Point mutations in an antibody Fv against Chryseobacterium peptidylprolyl isomerase

Target peptidylprolyl isomerase: MKKLFLVLSLFAVSFAMAQNVTKVEIQNPAMDVATPIAKDKIELYNQSFSKFVSALKASDKNAVSGLISEKVKNLVNEKMIQTLSGGISFDRKTEVYLSGYQKLIDNQTYPAIQYKYEDDKQNPPRDLITVIFENDGKILGVKPDYSK

Starting Fv: VH: QVQLQQSDAELVKPGASVKISCKASGYIEDDELMHWVKQKPEQGLEWIGYIILGTGRTKYNEKFKGKATLTADKSSSTAYMQLNSLTSEDSAVYFCKMGTLHYWGQGTTLTVSS VL: DIVMTQSQKFMSTSLGNRVSVTCKASQNVGRQFAWFQQKPGQSPKTLIYSIRYRFSGVPDRFTGSGSGTDFTLTINNVQSEDLAEYFCQQGVWFPVTFGGGTKLEIK

Folding the sequences together gives this model.
């Protein structure tokens, strides 16, 4: 079973490289929402994501690199920035939809937040952005996910 | 909401410089991009570049490097575009536009005439 | 640079009809795609952003659709005030680029 968490970790990088990545089966369970993220940590992570989106809007490679976990920092390039920029609607405000913890292929657990767009009135939301963080707020992965 | 007010039309001679202003009223996030766009009759729209009002960071279309210089005064929420070494090819209407807020200025007509 | 192509420069229609304005990007532009309306003597106004989302105050008879490289602005129940030029724009690849425009005439 399967490469989903490896794909998710590589998919933070793969978002930058290919927006047409096909779906893969999830070996590990979805985000664990039973264990809440502390409120001050939610604020830290929201700020990290907001700064990341601002860096993408400006196509600012250095700013993006400064917000990314050292584990994946060497994969930041112009193509990753352009690919992620195409996958996020900059003109729509986001809000926290779900938060919790995500286990990745390295068997470690990381804080994760799913954002929805505020103007999305569907339940479940039509479009989501899943962001995985290091405990210090550096971004480990970003995955836009669209309903067909 | 946000309104963008641009400076008045300019009539200038070839070789001169001009500085066009774009004042924003209302609340603007620090990361908001102010874009500048050129429109010539019959030739459509060309992107010149952006400036971030909050930081002064700029990015230019390579076509306009050396021609256009973007600056901002954060305290007055005003962006500026200076155009240098004017020729008749610079005669156009110039717009400022907020990126994600999608507001456009009214336009500033520049006429370069000998 | 990404070329945004609006193959029809002029379109003519009657009040109440449905028209579709098309725009093709030379490569995938994701969701950073918008439509603008420009009436004679005026600045452009945003109609649609992020492919399908209407800007504040835009009537629901304007709809956007498409993905990737092929995009459509549909105007249902065309009104006299829709006499304008329509431009597409992409914003994922710098420099930002615009389509050449489509002028809508109403008989």
């Amino acid at each position: 079973m399967k490469k989903l968490f490896l794909v998710l970790s590589l998919f933070a990088v793969s978002f930058a490289m290919a927006q047409n990545v096909t779906k893969v089966e999830i070996q590990n369970p979805a985000m664990d929402v039973a264990t809440p993220i502390a409120k001050d940590k939610i604020e830290l992570y929201n700020q990290s994501f907001s700064k990341f989106v601002s860096a993408l809007k400006a196509s600012d490679k250095n700013a993006v690199s400064g917000l990314i976990s050292e584990k994946v920092k060497n994969l930041v390039n112009e193509k990753m920035i352009q690919t992620l920029s195409g996958g996020i609607s900059f003109d729509r405000k986001t809000e926290v939809y779900l938060s919790g913890y995500q286990k990745l292929i390295d068997n470690q657990t990381y804080p994760a937040i799913q954002y929805k767009y505020e103007d999305d009135k569907q339940n479940p939301p039509r479009d989501l952005i899943t962001v995985i963080f290091e405990n210090d707020g550096k971004i480990l992965g970003v995955k836009p996910d669209y309903s067909k | 909401q946000v309104q963008l007010q641009q400076s008045d039309a300019e009539l200038v001679k070839p070789g001169a410089s001009v500085k066009i202003s774009c004042k924003a009223s209302g609340y603007i996030e620090d990361d908001e991009l102010m874009h500048w766009v050129k429109q010539k009759p019959e030739q459509g729209l060309e992107w010149i570049g952006y400036i971030i009002l909050g930081t002064g960071r700029t990015k230019y279309n390579e076509k306009f490097k050396g021609k256009a210089t973007l600056t901002a005064d954060k305290s007055s929420s005003t962006a500026y575009m200076q155009l240098n070494s004017l020729t008749s090819e610079d005669s156009a209407v110039y717009f400022c536009k907020m990126g994600t807020l999608h507001y456009w200025g009214q336009g500033t007509t520049l006429t370069v005439s000998s | 640079d990404i070329v945004m192509t609006q193959s029809q420069k002029f379109m003519s229609t009657s009040l109440g009809n449905r028209v579709s304005v098309t725009c093709k990007a030379s490569q995938n532009v994701g969701r950073q795609f918008a439509w603008f309306q420009q009436k004679p003597g005026q600045s452009p106004k945003t109609l649609i952003y992020s492919i399908r989302y209407r800007f504040s105050g835009v009537p629901d008879r304007f709809t956007g659709s498409g993905s990737g490289t092929d995009f459509t602005l549909t105007i249902n129940n065309v009104q006299s005030e829709d006499l304008a030029e329509y431009f597409c724009q992409q914003g994922v690849w710098f420099p930002v680029t615009f389509g050449g425009g489509t002028k809508l005439e109403i008989k």

Antibody residues are marked HC (heavy chain) or LC (light chain), and unmarked residues belong to the target. Numbering is sequential along each chain. The heavy chain mainly faced a helix and loop spanning S54 to D60, while the light chain covered Q82 to R92 and reached D127 and Y146. All the structures and binding effects described here were predicted by computer, and none was measured in a lab.

The first variant, HC R57Y in CDR-H2, was predicted to weaken binding relative to the starting Fv. The arginine had rested against D60 and formed a salt bridge with it, whereas tyrosine only grazed A58 and D60. Losing the charge pair was the likely cost, and the start remained the incumbent, meaning the best design so far.

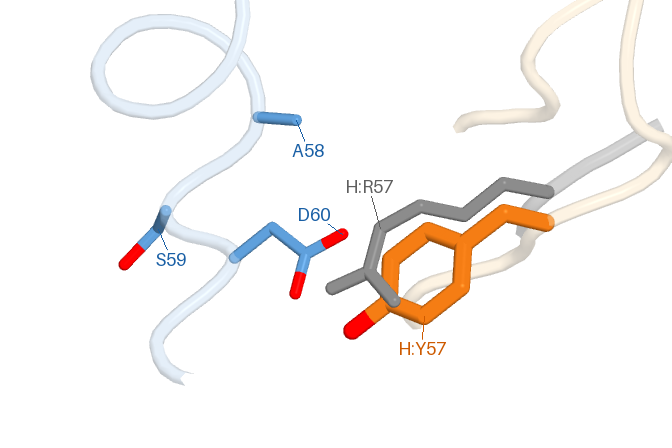
HC R57Y near A58, S59 and D60, with the old side chain in gray, the new one in orange and target residues in blue. In every panel, a dashed line is a polar contact in that particular model; a bond that most other predictions lack is treated as absent in the text.

With LC V92S in CDR-L3, the modelled interface deteriorated. Valine had sat against Q82, S85 and G86 on a target helix. The smaller, polar serine hardly reached Q82 and G86, which suggested that nonpolar bulk was useful here.

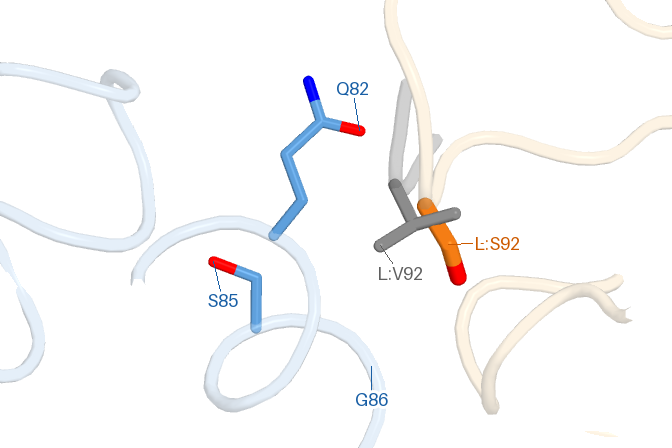
LC V92S with target Q82, S85 and G86.

LC F94Y, in the same loop, was predicted to strengthen binding and became the incumbent. Phenylalanine had leaned on S59. Tyrosine kept that contact, added A58 and hydrogen-bonded to the K57 backbone, so its hydroxyl probably anchored a ring that already fitted. Elsewhere, LC Y49 gained contact with R92, and LC W93 with E78.

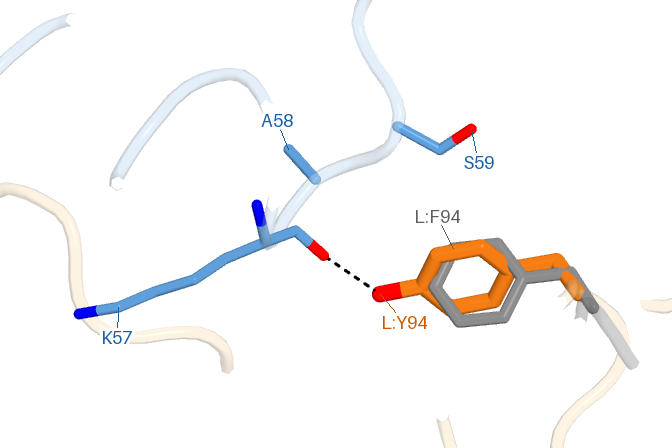
LC F94Y with target K57, A58 and S59.

On that background, LC V29I in CDR-L1 left predicted binding about the same and was not kept. Either side chain only brushed G86, apparently giving the extra carbon little to do. LC V92 gained contact with G86, while LC W93 lost E78.

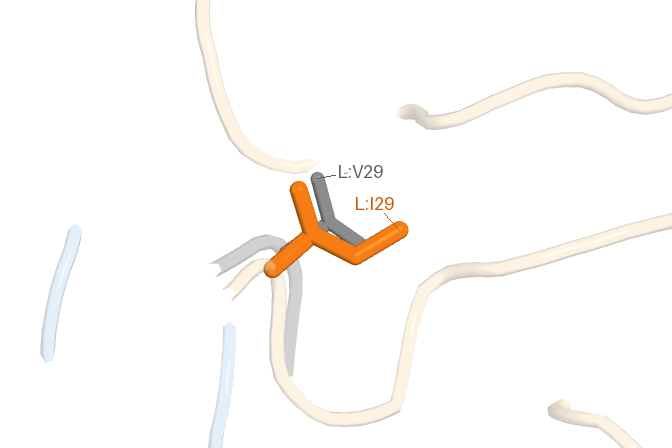
LC V29I, with no target residue close enough to be drawn.

Next came LC R52S in CDR-L2, and the modelled interface deteriorated. Arginine had been close to the like-charged R126, and serine had no stable target contact. LC R31 gained a hydrogen bond to S89, but LC Y49 came away from R92. That indirect loss may have outweighed any relief from repulsion.

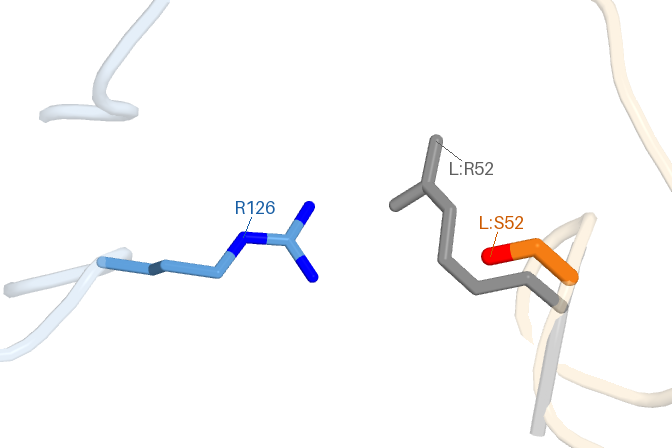
LC R52S with target R126.

The framework mutation LC Y49L was predicted to weaken binding. Tyrosine had spanned D91 and R92, but leucine reached only D91. HC T100 picked up a hydrogen bond to K57, and LC W93 lost E78. Hydrophobicity alone seemed a poor substitute for the ring's reach.

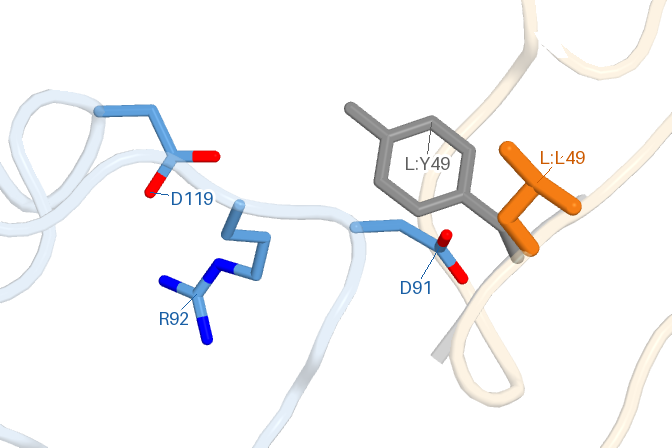
LC Y49L with target D91, R92 and D119.

A polar residue at that position, LC Y49N, also made the modelled interface deteriorate. Asparagine likewise touched D91 without R92, and the hydrogen bonds from LC R31 to Y146 and LC Y53 to R92 disappeared. Both replacements pointed to the value of covering R92, and tyrosine stayed.

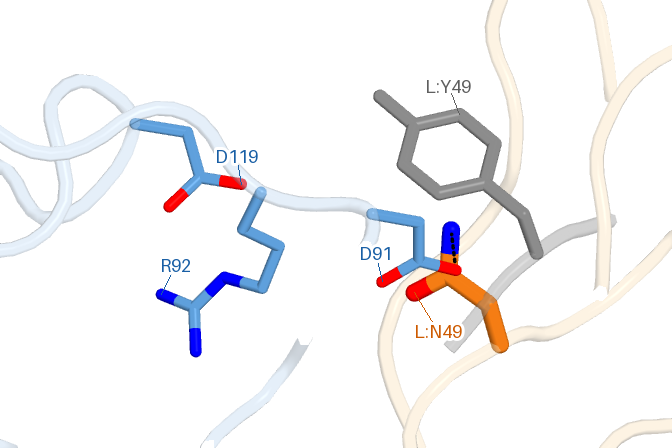
LC Y49N with target D91, R92 and D119.

LC R31G in CDR-L1 was predicted to weaken binding. Glycine preserved the main-chain hydrogen bond with G86 but gave up a salt bridge to D127, along with hydrogen bonding and packing against Y146. Those side-chain contacts were presumably worth more than the penalty for placing a positive charge near R92.

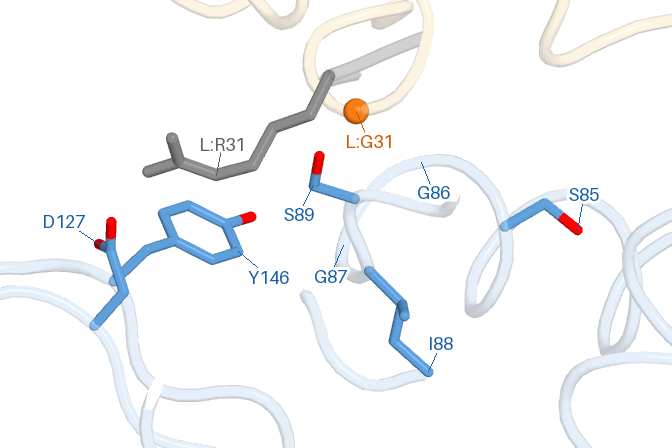
LC R31G with target S85 to S89, D127 and Y146.

With LC W93I in CDR-L3, the modelled interface improved, and the mutation joined LC F94Y in the incumbent. Tryptophan had contacted E78 and Q82, while isoleucine kept only Q82. The E78 contact had come and gone in earlier variants, but the contacts did not explain the gain.

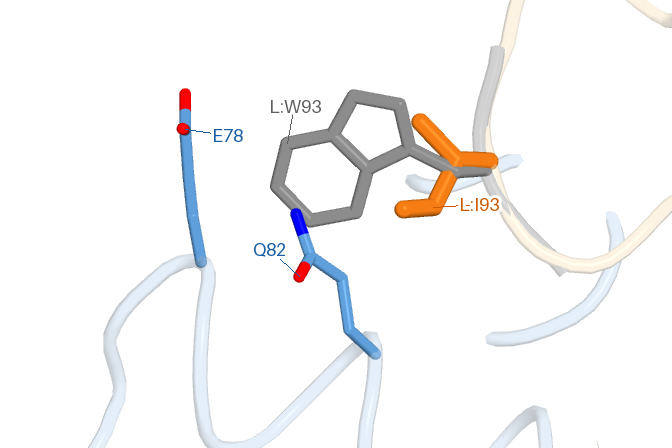
LC W93I with target E78 and Q82.

HC L33I in CDR-H1 made no appreciable difference to predicted binding. Leucine had lain against K57, and its branched isomer touched A58 as well. The two hydrophobic shapes appeared interchangeable, and leucine was retained.

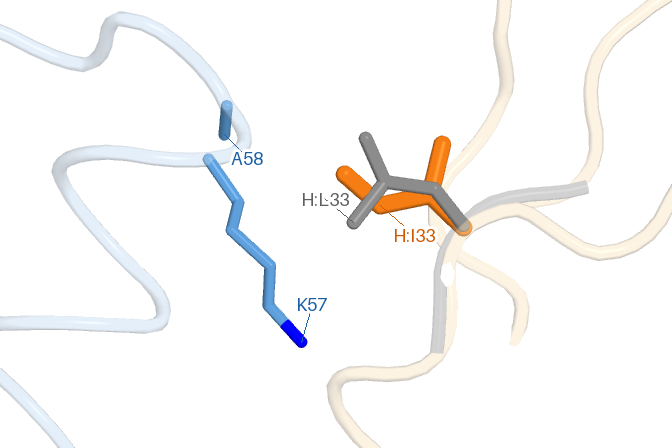
HC L33I with target K57 and A58.

LC Y94D was predicted to weaken binding greatly. Aspartate made no lasting contact with the target, forfeiting both the hydrogen bond to the K57 backbone and the packing against A58 and S59. A new salt bridge from HC D31 to K57 and a hydrogen bond from LC S50 to S89 did not compensate.

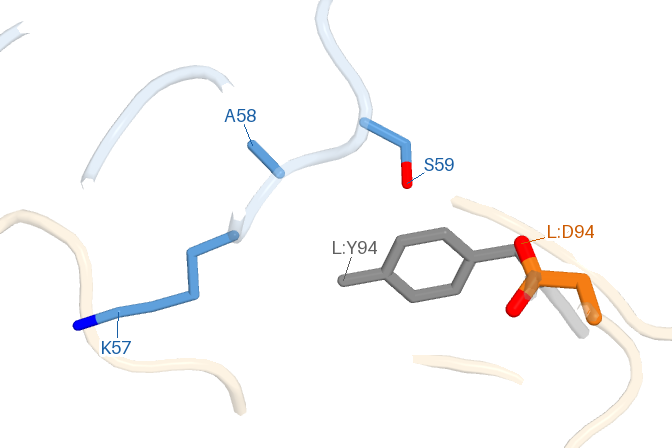
LC Y94D with target K57, A58 and S59.

With its neutral counterpart, LC Y94N, the modelled interface again deteriorated sharply. Asparagine merely skimmed S59, and LC Y53 lost contact with D119, although the HC D31 salt bridge appeared here too. Charge alone therefore seemed an unlikely explanation. Both replacements were probably too short to do the work of tyrosine's ring and hydroxyl.

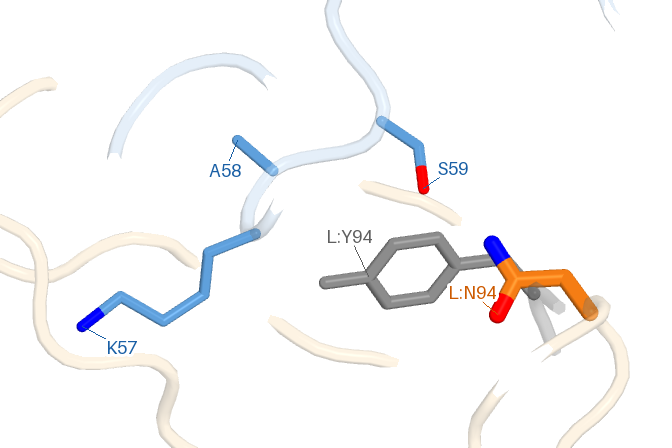
LC Y94N with target K57, A58 and S59.

LC Q32L in CDR-L1 produced a large predicted weakening of binding. Glutamine had hydrogen-bonded to the backbone of S85 and I88 while resting on F90. Leucine, whose side chain cannot form such bonds, contacted D91 instead. LC Y94 also lost A58, and new contacts from LC S50 and HC D31 did not rescue the variant. The target's backbone here appeared to need a polar partner.

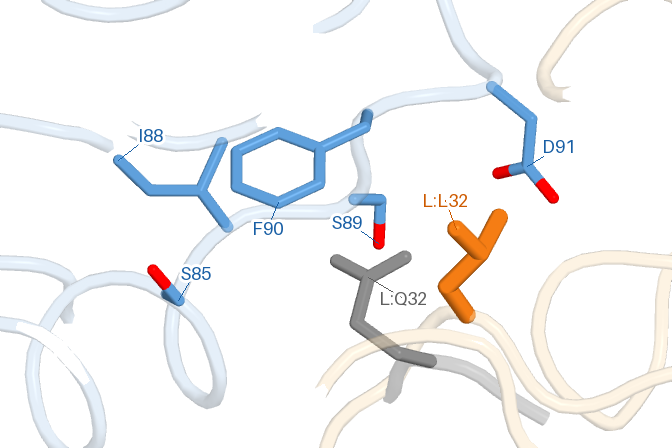
LC Q32L with target S85 and I88 to D91.

Back in CDR-H2, HC Y50N caused the modelled interface to deteriorate. Tyrosine had covered A58 and hydrogen-bonded to its backbone. Asparagine held no consistent contact, probably for lack of reach, and a new bond from HC K59 to the S59 backbone did not make up the difference.

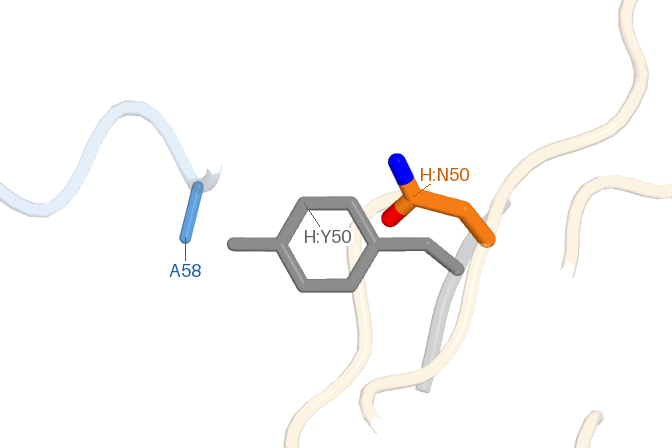
HC Y50N with target A58.

LC V92Y was predicted to weaken binding. In the incumbent, valine packed only against S85, whereas tyrosine covered Q82, S85 and G86 and hydrogen-bonded to the Q82 backbone. These richer contacts did not account for the outcome. Taken with the serine variant, it hinted that a compact hydrophobic residue fitted best.

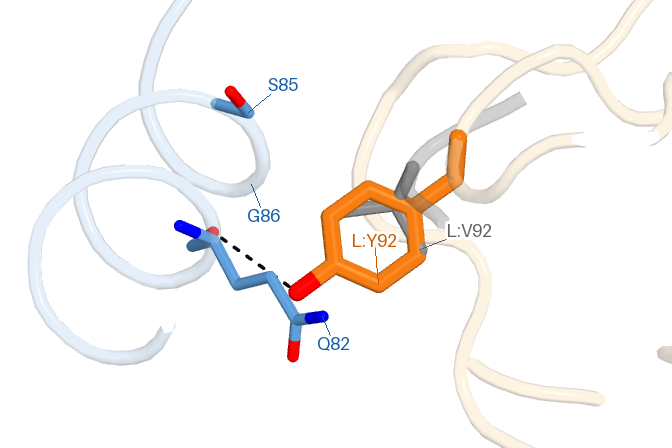
LC V92Y with target Q82, S85 and G86.

LC R31W was predicted to strengthen binding and was carried into the incumbent. By this stage the arginine still touched Y146 and lay near R92, but no longer formed its D127 salt bridge. Tryptophan kept the main-chain bond with G86, added a hydrogen bond to the G87 backbone and spread across G87, I88, S89, D127 and Y146. New hydrogen bonds also linked LC Q32 to the F90 backbone and LC S50 to S89. Since glycine had also removed the charge, the gain more plausibly came from the broad indole filling this surface.

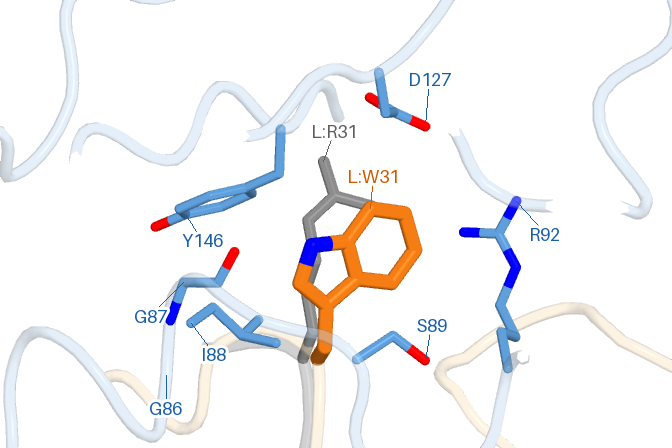
LC R31W with target G86 to S89, R92, D127 and Y146.

LC Y53F in CDR-L2 left the modelled interface about as good as before and was not adopted. Phenylalanine lost the hydrogen bond to R92 but still lay against R92 and D119, while LC Q27 gained a bond to Q82. The hydroxyl seemed dispensable at this position.

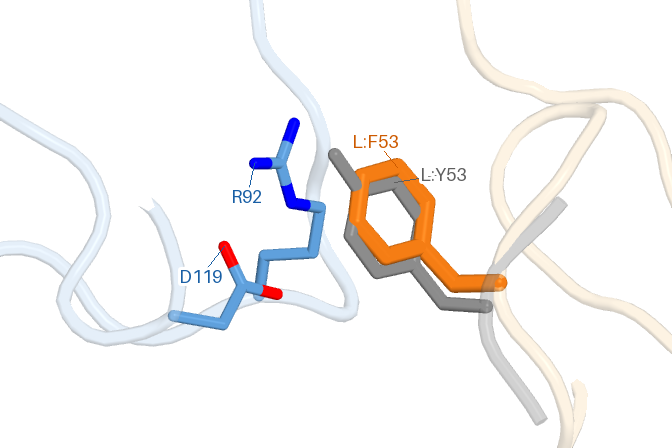
LC Y53F with target R92 and D119.

The best design overall carried LC R31W, LC W93I and LC F94Y, and its modelled interface was confidently predicted and greatly improved over the start.

Final Fv: VH: QVQLQQSDAELVKPGASVKISCKASGYIEDDELMHWVKQKPEQGLEWIGYIILGTGRTKYNEKFKGKATLTADKSSSTAYMQLNSLTSEDSAVYFCKMGTLHYWGQGTTLTVSS VL: DIVMTQSQKFMSTSLGNRVSVTCKASQNVGWQFAWFQQKPGQSPKTLIYSIRYRFSGVPDRFTGSGSGTDFTLTINNVQSEDLAEYFCQQGVIYPVTFGGGTKLEIK

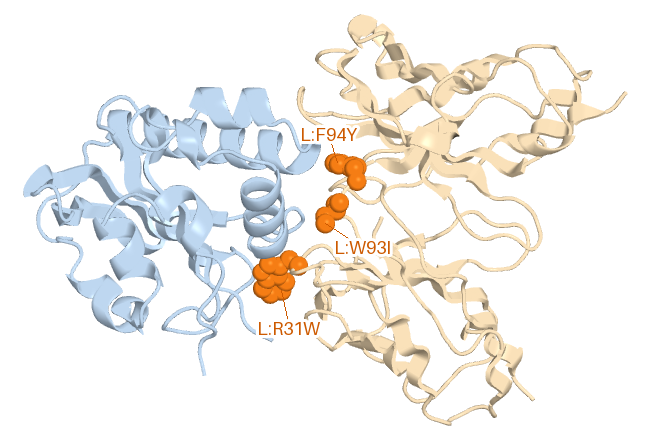
The final complex, with the target in pale blue, the Fv in pale orange and the side chains that differ from the start as orange spheres.

The predictions favored a binder that combined packing with hydrogen bonds to the target's backbone. Along S85 to F90, that meant a broad tryptophan at LC 31 and a polar glutamine at LC 32. Along K57 to S59, it meant tyrosines at LC 94 and HC 50, with arginine at HC 57 pairing with nearby D60. Around R92, they favored tyrosine at LC 49 and accepted either tyrosine or phenylalanine at LC 53. Against the helix bearing Q82 and S85, valine at LC 92 and isoleucine at LC 93 did better than the large aromatics tried.

The changes to avoid, according to the predictions, were short polar residues in place of the contacting tyrosines, above all at LC 94, and a nonpolar side chain at LC 32. Trimming LC R31 or LC R52 to a very small residue was also disfavored, even though each lay near a positive charge on the target.